Reading a nanobody interface with the phosphocarrier protein HPr

The starting design is a 126-residue nanobody that sits mainly against the helices of its target, the phosphocarrier protein HPr from Actinomycetota. All structures and binding effects here are computed predictions, not measurements.

Target sequence: MREEITITNPAGLHARPAAEFVKRAKASASNISVTANDKTVNAKSMLGILKLGATLGTTVTIEVDGDDAGEVLEDFRELLSEEG

Starting design: QVQLQESGGGLVQPGSSLRLSCAASGFMFKLYDMHWVRQAPGKGPEWVSIISSDGGSTNYATSVKGRFSISRDNPSKTLYLQMNSLRPEDSAVYYCARSTIYGDADNWGEAGIKYRGQGTQVTVSS

In silico complex, binder last:
Amino acid sequence: MREEITITNPAGLHARPAAEFVKRAKASASNISVTANDKTVNAKSMLGILKLGATLGTTVTIEVDGDDAGEVLEDFRELLSEEG
Amino acid sequence: QVQLQESGGGLVQPGSSLRLSCAASGFMFKLYDMHWVRQAPGKGPEWVSIISSDGGSTNYATSVKGRFSISRDNPSKTLYLQMNSLRPEDSAVYYCARSTIYGDADNWGEAGIKYRGQGTQVTVSS
């Protein structure tokens, strides 16, 4: 399952949102990759996620290969956005 | 879509027991603290209980402590509330609720809740 998400969270994929992102990726048995700014990283790597440089307004492509992909992508959507 | 569906409510006599269930879907259930909240007609919401994401810690409102027991089953994504020795003042709509993403142990009570279900009616009639 593959989804493009534009970051509307002011913090982007840094600080606490990045920590929560990696926590969720690690809790999943799925293979998860994130592409942004011409880089593709393992979502389970904190260093990898931080090196993406994904900030407010960046569109990330998330690919989740596994049975929990729908739940994982929903949590990632919530993390990367303000309430609307 | 985050979905929470409560069930198990009904009309019972004082002193009876009920077990409420909440089926969760659309989010990584095992990572969230979960709550029960209730609301009686004409009153504001009242926080009832919390259980930690791994099930290892629980807490209760003073009004229900010793009578109610919260539990969860992470593989089936289900939250439970066992209600014993029910009283007329327990009559309310009971809501299953999910914590915020950043919810910590400090989020005892309503302030740490982001989503709740549609509720199940519990009526304890004398």

Numbering runs sequentially along each chain, without an antibody scheme. In the binder's CDR1 loop, M28 nestles among target R24, A27, S28, E71, V72 and D75, while binder K30, L31 and Y32 meet the same patch. From CDR3, I101 and Y102 rest against the target around its E20. Binder K77 forms a salt bridge with target E71, binder R98 and K114 with target E78, and binder D104 with target R16. Each change is made to the best binder so far, the incumbent.

With Y102→M and Y115→E, predicted affinity is far lower than the incumbent's. Binder Y102 lies against target R16 and E20, and binder Y115 against target E78, but the variant has no reliable placement. Losing both rings and putting an acid beside target E78 could each contribute.

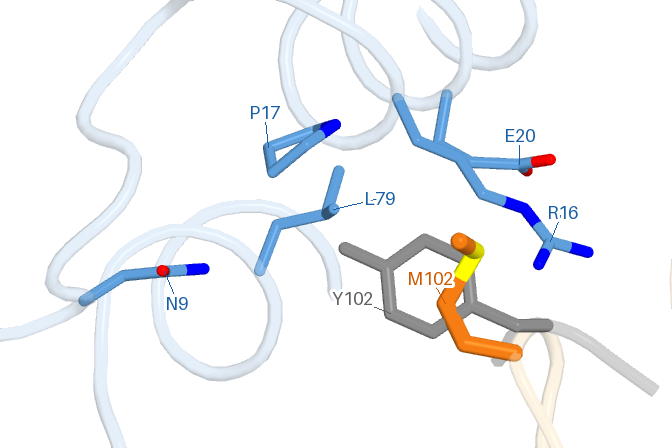
Y102→M laid onto the earlier pose, with the old side chain gray, the new one orange, and target N9, R16, P17, E20 and L79 blue. These views use one predicted model apiece and draw its polar contacts as dashes; a bond that most other predictions lack is treated as absent in the text.

Once M28→W and Y102→T are introduced, the binder is expected to hold the target much more loosely. A rigid indole may not fit where flexible methionine lies between the target's helices, and threonine offers target R16 less surface than tyrosine. With the new pose uncertain, neither explanation can be checked.

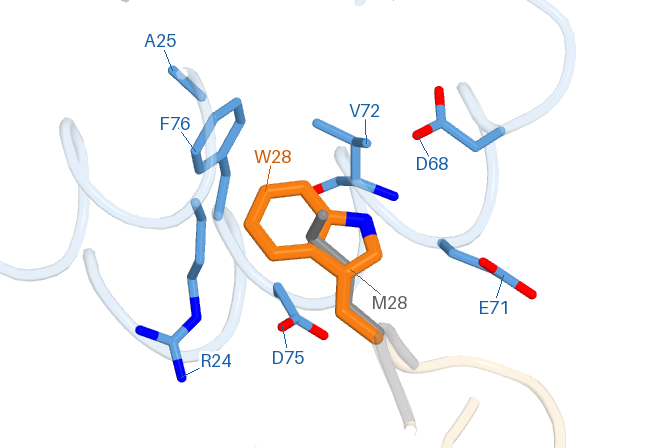
M28→W laid onto the earlier pose, among target residues including R24, E71, V72 and D75.

The complex bearing K30→N and Y102→L is likely far looser than the incumbent's. Binder K30 touches target A27 and hydrogen-bonds to its backbone, which the shorter asparagine might not reach. Leucine also removes the ring at 102, however, and no dependable pose emerges to help apportion the loss.

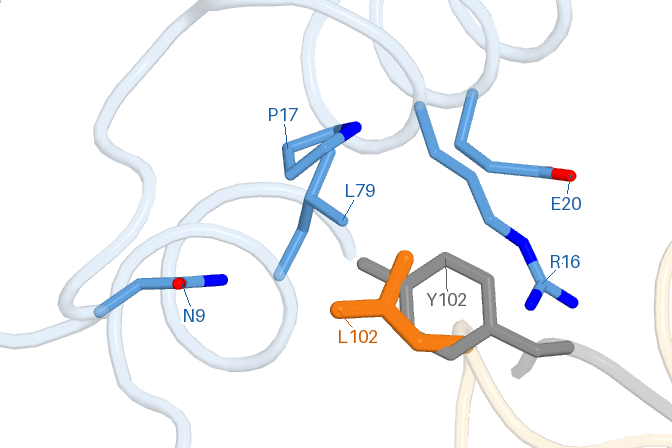
Y102→L, with target N9, R16, P17, E20 and L79.

Carrying R98→Y and I101→K, the design is probably a much weaker binder. Tyrosine cannot reproduce the salt bridge from binder R98 to target E78. Lysine brings a charge where isoleucine presses against target E20, E78 and L79. Nearby acids need not welcome a cation, since their carbon stems also provide packing surface, but the variant does not settle clearly and either change could be responsible.

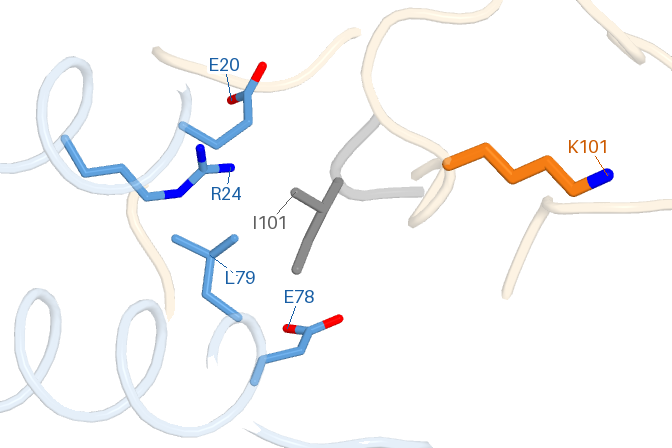
I101→K laid onto the earlier pose, with target E20, R24, E78 and L79.

The bottom line on Y102→A and Y115→G is far poorer predicted binding. The rings covering target R16, E20 and E78 give way to a methyl group and a hydrogen, and no convincing complex results. This suggests that at least one of these side chains matters.

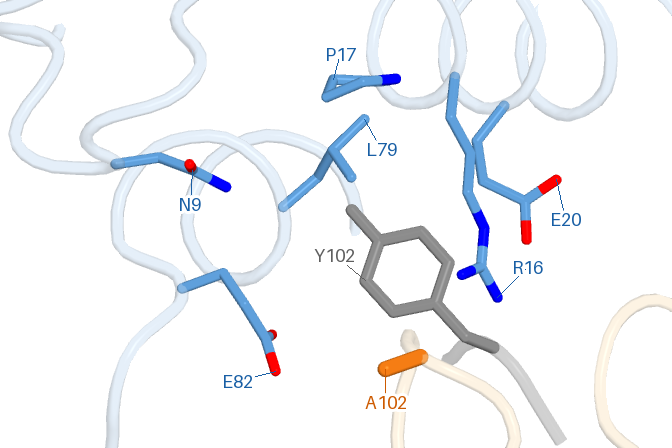
Y102→A, with target residues including R16, P17, E20 and L79.

Checked in silico, K30→W looks like a large downgrade, so the starting design remains the incumbent. This single change is enough to leave the binder's placement uncertain. Lysine's slender chain can deliver a hydrogen bond to the backbone of target A27, whereas tryptophan may miss that bond or crowd the site.

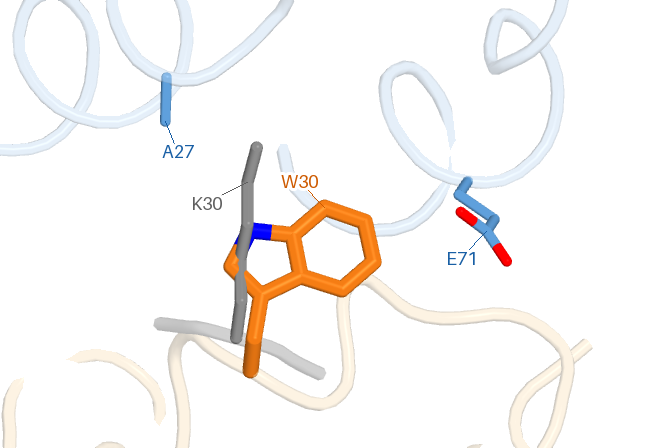
K30→W, with target A27 and E71.

For D106→P, computed affinity is similar to the incumbent's, and the change is not kept. Neither residue at this CDR3 position steadily touches the target. Elsewhere, binder K114 loses its packing and salt bridge with target E78, which hints that this pairing is dispensable.

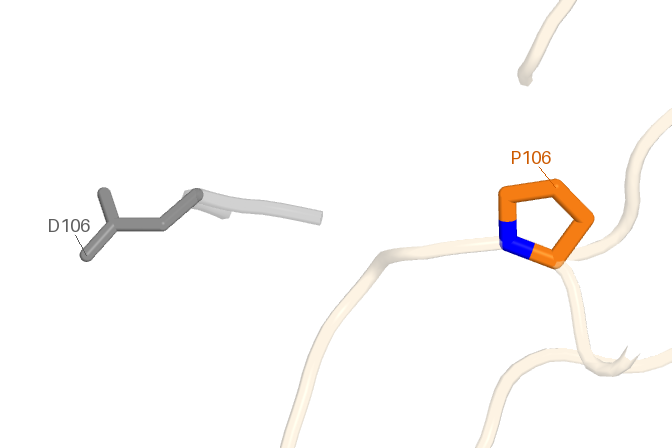
D106→P, with the old binder laid onto the new pose and no target residue close enough to draw.

With T100→S in place, the binder is predicted to grip more tightly, and this design becomes the incumbent. Position 100 has no lasting target contact before or after. Its neighbours gain, though: binder I101 now reaches target R24, and binder Y102 hydrogen-bonds to the backbone of target L79, while binder Q1 loses its backbone hydrogen bond to target E74. Removing threonine's methyl group may let CDR3 settle closer.

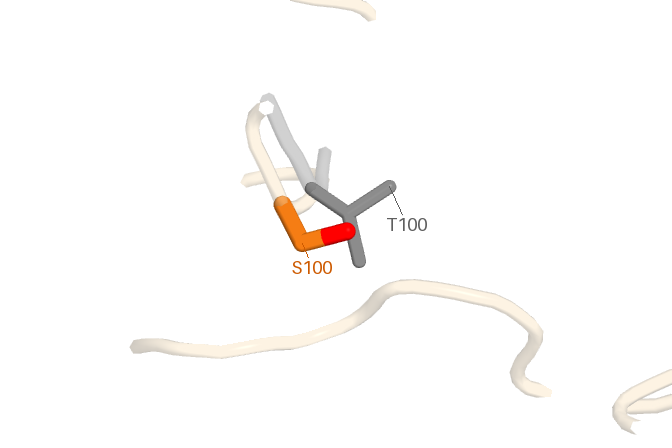
T100→S, with no target residue close enough to draw.

The complex with F27→R and M28→D is likely much looser than the incumbent's. Binder F27 only grazes target E71 and D75, whereas M28 packs extensively there. Aspartate would put a short, charged group near those acids, and arginine at 27 might disturb CDR1 itself. Both are inferences, as the variant lacks a trustworthy pose.

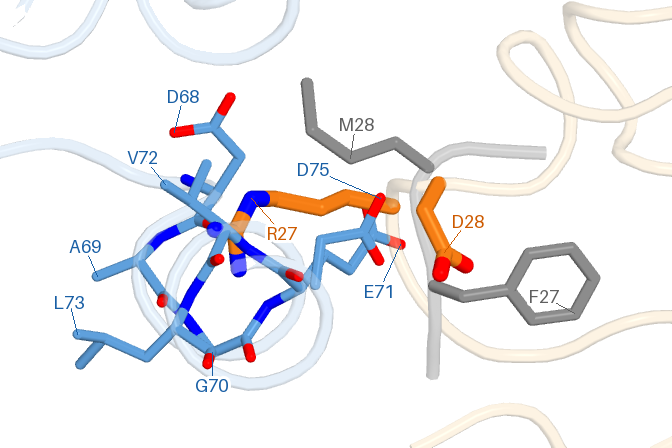
M28→D and F27→R laid onto the earlier pose, with target residues including D68, E71, V72 and D75.

Carrying M28→Y alone, the design is probably a far weaker binder than the incumbent. Methionine's snug fit around target A27 and V72 gives way to an ill-defined complex. Together with the tryptophan and aspartate designs, this suggests a site suited to a slim, flexible, nonpolar side chain.

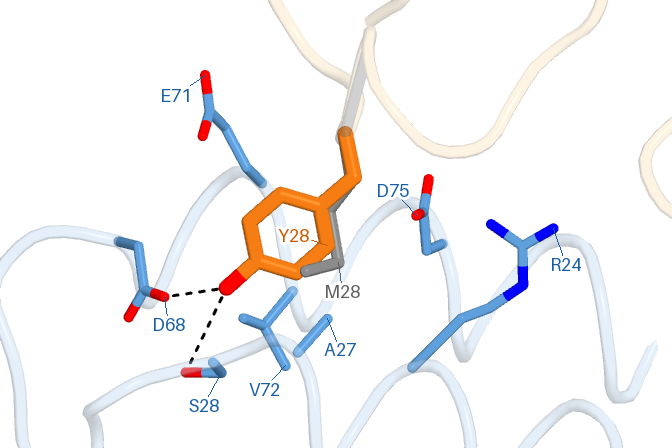
M28→Y, with target residues including R24, A27, S28, V72 and D75.

The verdict on G103→A with D106→P is improved predicted binding, and both are carried forward. Binder G103 only brushes target R16, and neither new residue holds a target contact, so contacts do not explain the gain. Both changes restrict the backbone and might steady CDR3. Proline alone was neutral in an earlier background, but alanine is untested alone, so the credit stays with the pair.

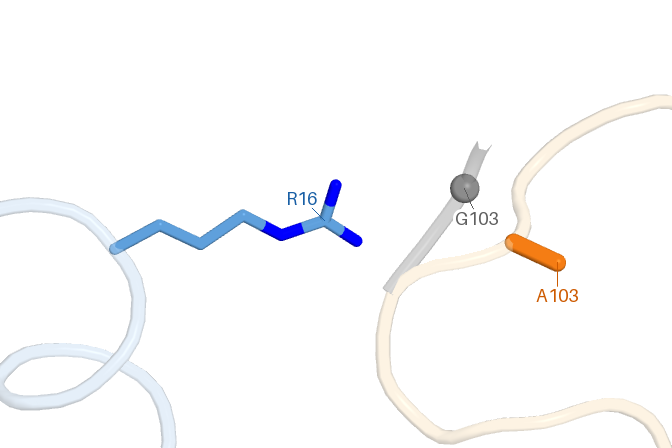
G103→A, with target R16.

For Y102→H, modelled affinity is about level with the incumbent's, so tyrosine stays. By now binder Y102 lies against target R16, P17, L79 and E83, with hydrogen bonds to N9, R16 and L79. Histidine keeps the packing on target L79 and E83 and bonds instead to the backbones of E78 and S81. Binder I101 trades packing on target E20 for a backbone hydrogen bond to target E78. Another polar ring can apparently compensate through different partners.

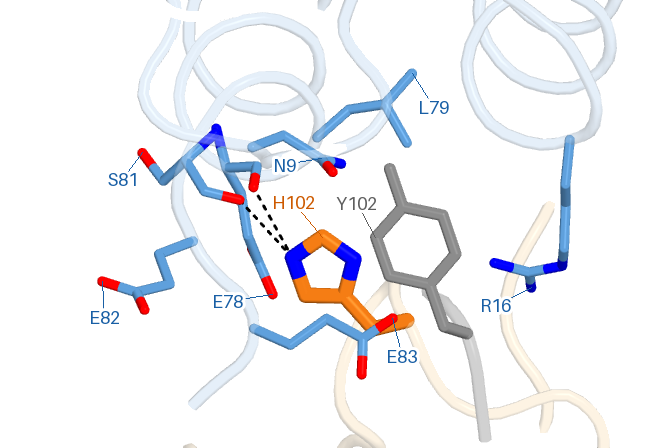
Y102→H, with target residues including R16, E78, L79, S81 and E83.

Once P106→G and E110→R are made, the binder is expected to bind about as before, and the incumbent stands. Neither CDR3 position engages the target steadily in either design. Unless the effects cancel, this stretch tolerates both added flexibility and a reversed charge.

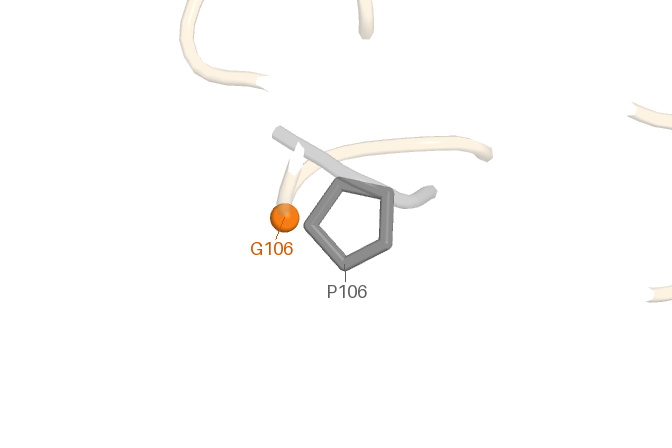
P106→G, with no target residue close enough to draw.

The complex bearing G26→A and G112→F is likely tighter, making this design the incumbent. In CDR1, G26 skims target E71 and E74, and alanine skims only E74. Position 112 in CDR3 makes no steady contact either way. Binder Y102 gains packing against target G84, while binder K114 lets go of target E78. Replacing the glycines may shape the loops, though their contributions cannot be separated.

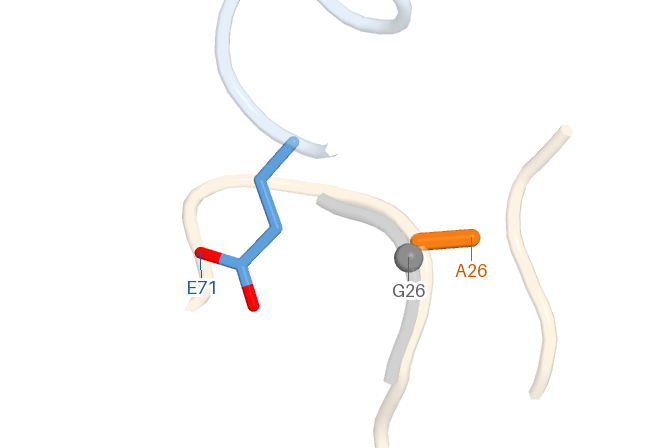
G26→A, with target E71.

Carrying K114→G, the design is probably a much weaker binder, and lysine is retained. Binder K114 already lacks a steady target contact, as does the glycine, yet binder I101 loses its packing on target E20, and binder Y102 on target G84. The side chain may support the shape of CDR3, or glycine may make the backbone too mobile. A residue can evidently matter without holding the target itself.

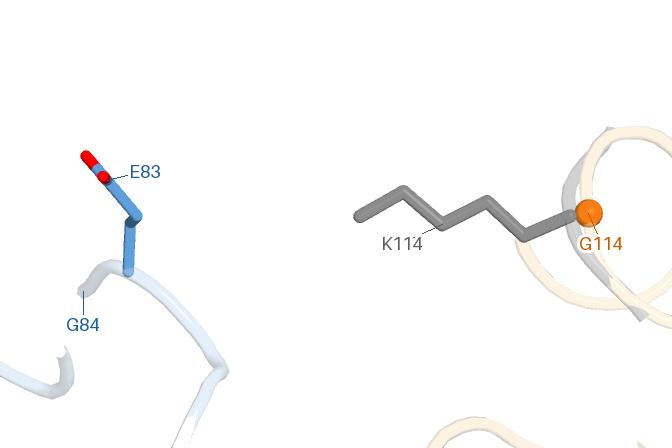
K114→G, with target E83 and G84.

The upshot of A105→P is improved computed binding, and the change joins the incumbent. Neither alanine nor proline keeps contact with the target. The backbone hydrogen bond to target R16 passes from binder Y102 to I101, and binder D104 loses its salt bridge to that arginine. These shifts do not obviously explain a gain, but proline may stiffen the loop in a useful shape.

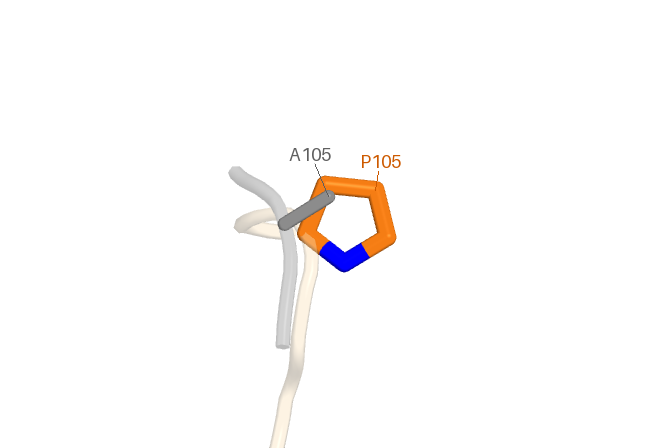
A105→P, with no target residue close enough to draw.

Assessed computationally, Y32→N looks like a large downgrade and is not kept. Binder Y32 hydrogen-bonds to target R24 and D75 and leans against D75, whereas asparagine scarcely reaches either. Binder I101 also loses its backbone bond to target R16, and binder Y102 its packing on target E20. Polarity without tyrosine's length seems insufficient here.

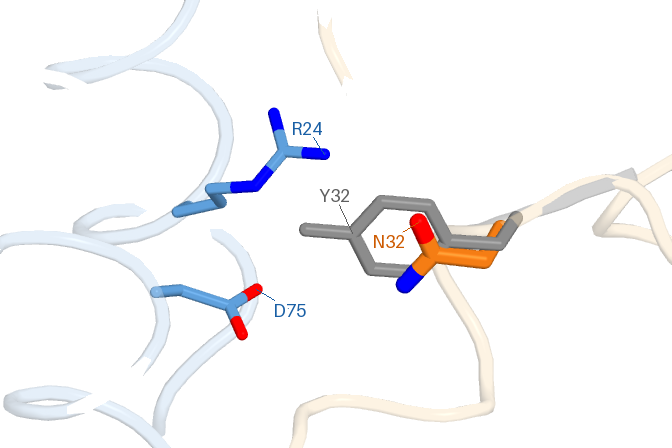
Y32→N, with target R24 and D75.

The best design overall carries G26→A, T100→S, G103→A, A105→P, D106→P and G112→F. It is predicted to bind far better than the start, with a confidently modelled interface.

Final design: QVQLQESGGGLVQPGSSLRLSCAASAFMFKLYDMHWVRQAPGKGPEWVSIISSDGGSTNYATSVKGRFSISRDNPSKTLYLQMNSLRPEDSAVYYCARSSIYADPPNWGEAFIKYRGQGTQVTVSS

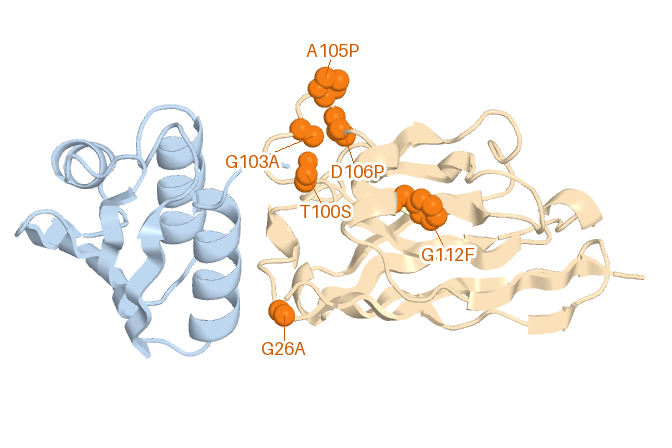
The whole final complex, with the target pale blue, the binder pale orange and the side chains that differ from the start as orange spheres.

The predictions favor a CDR1 that fits closely against the target's helices: flexible, nonpolar methionine at 28, lysine at 30 reaching the backbone of target A27, and tyrosine at 32 spanning target R24 and D75. Single changes support each of these. In CDR3 they favor a polar ring at 102, either tyrosine or histidine, against target L79 and E83. They also appear to favor nonpolar binder I101, and binder R98 and Y115 beside target E78, although that evidence comes from paired changes.

The predicted gains come from positions with little or no direct contact, so the favored approach is to preserve the contact residues and adjust the loops around them, with serine at 100, proline at 105, and the pairs A103 with P106 and A26 with F112. The predictions argue against bulky rings at binder 28 or 30, a short side chain at 32, glycine at 114, and removing the rings at 102 and 115 together.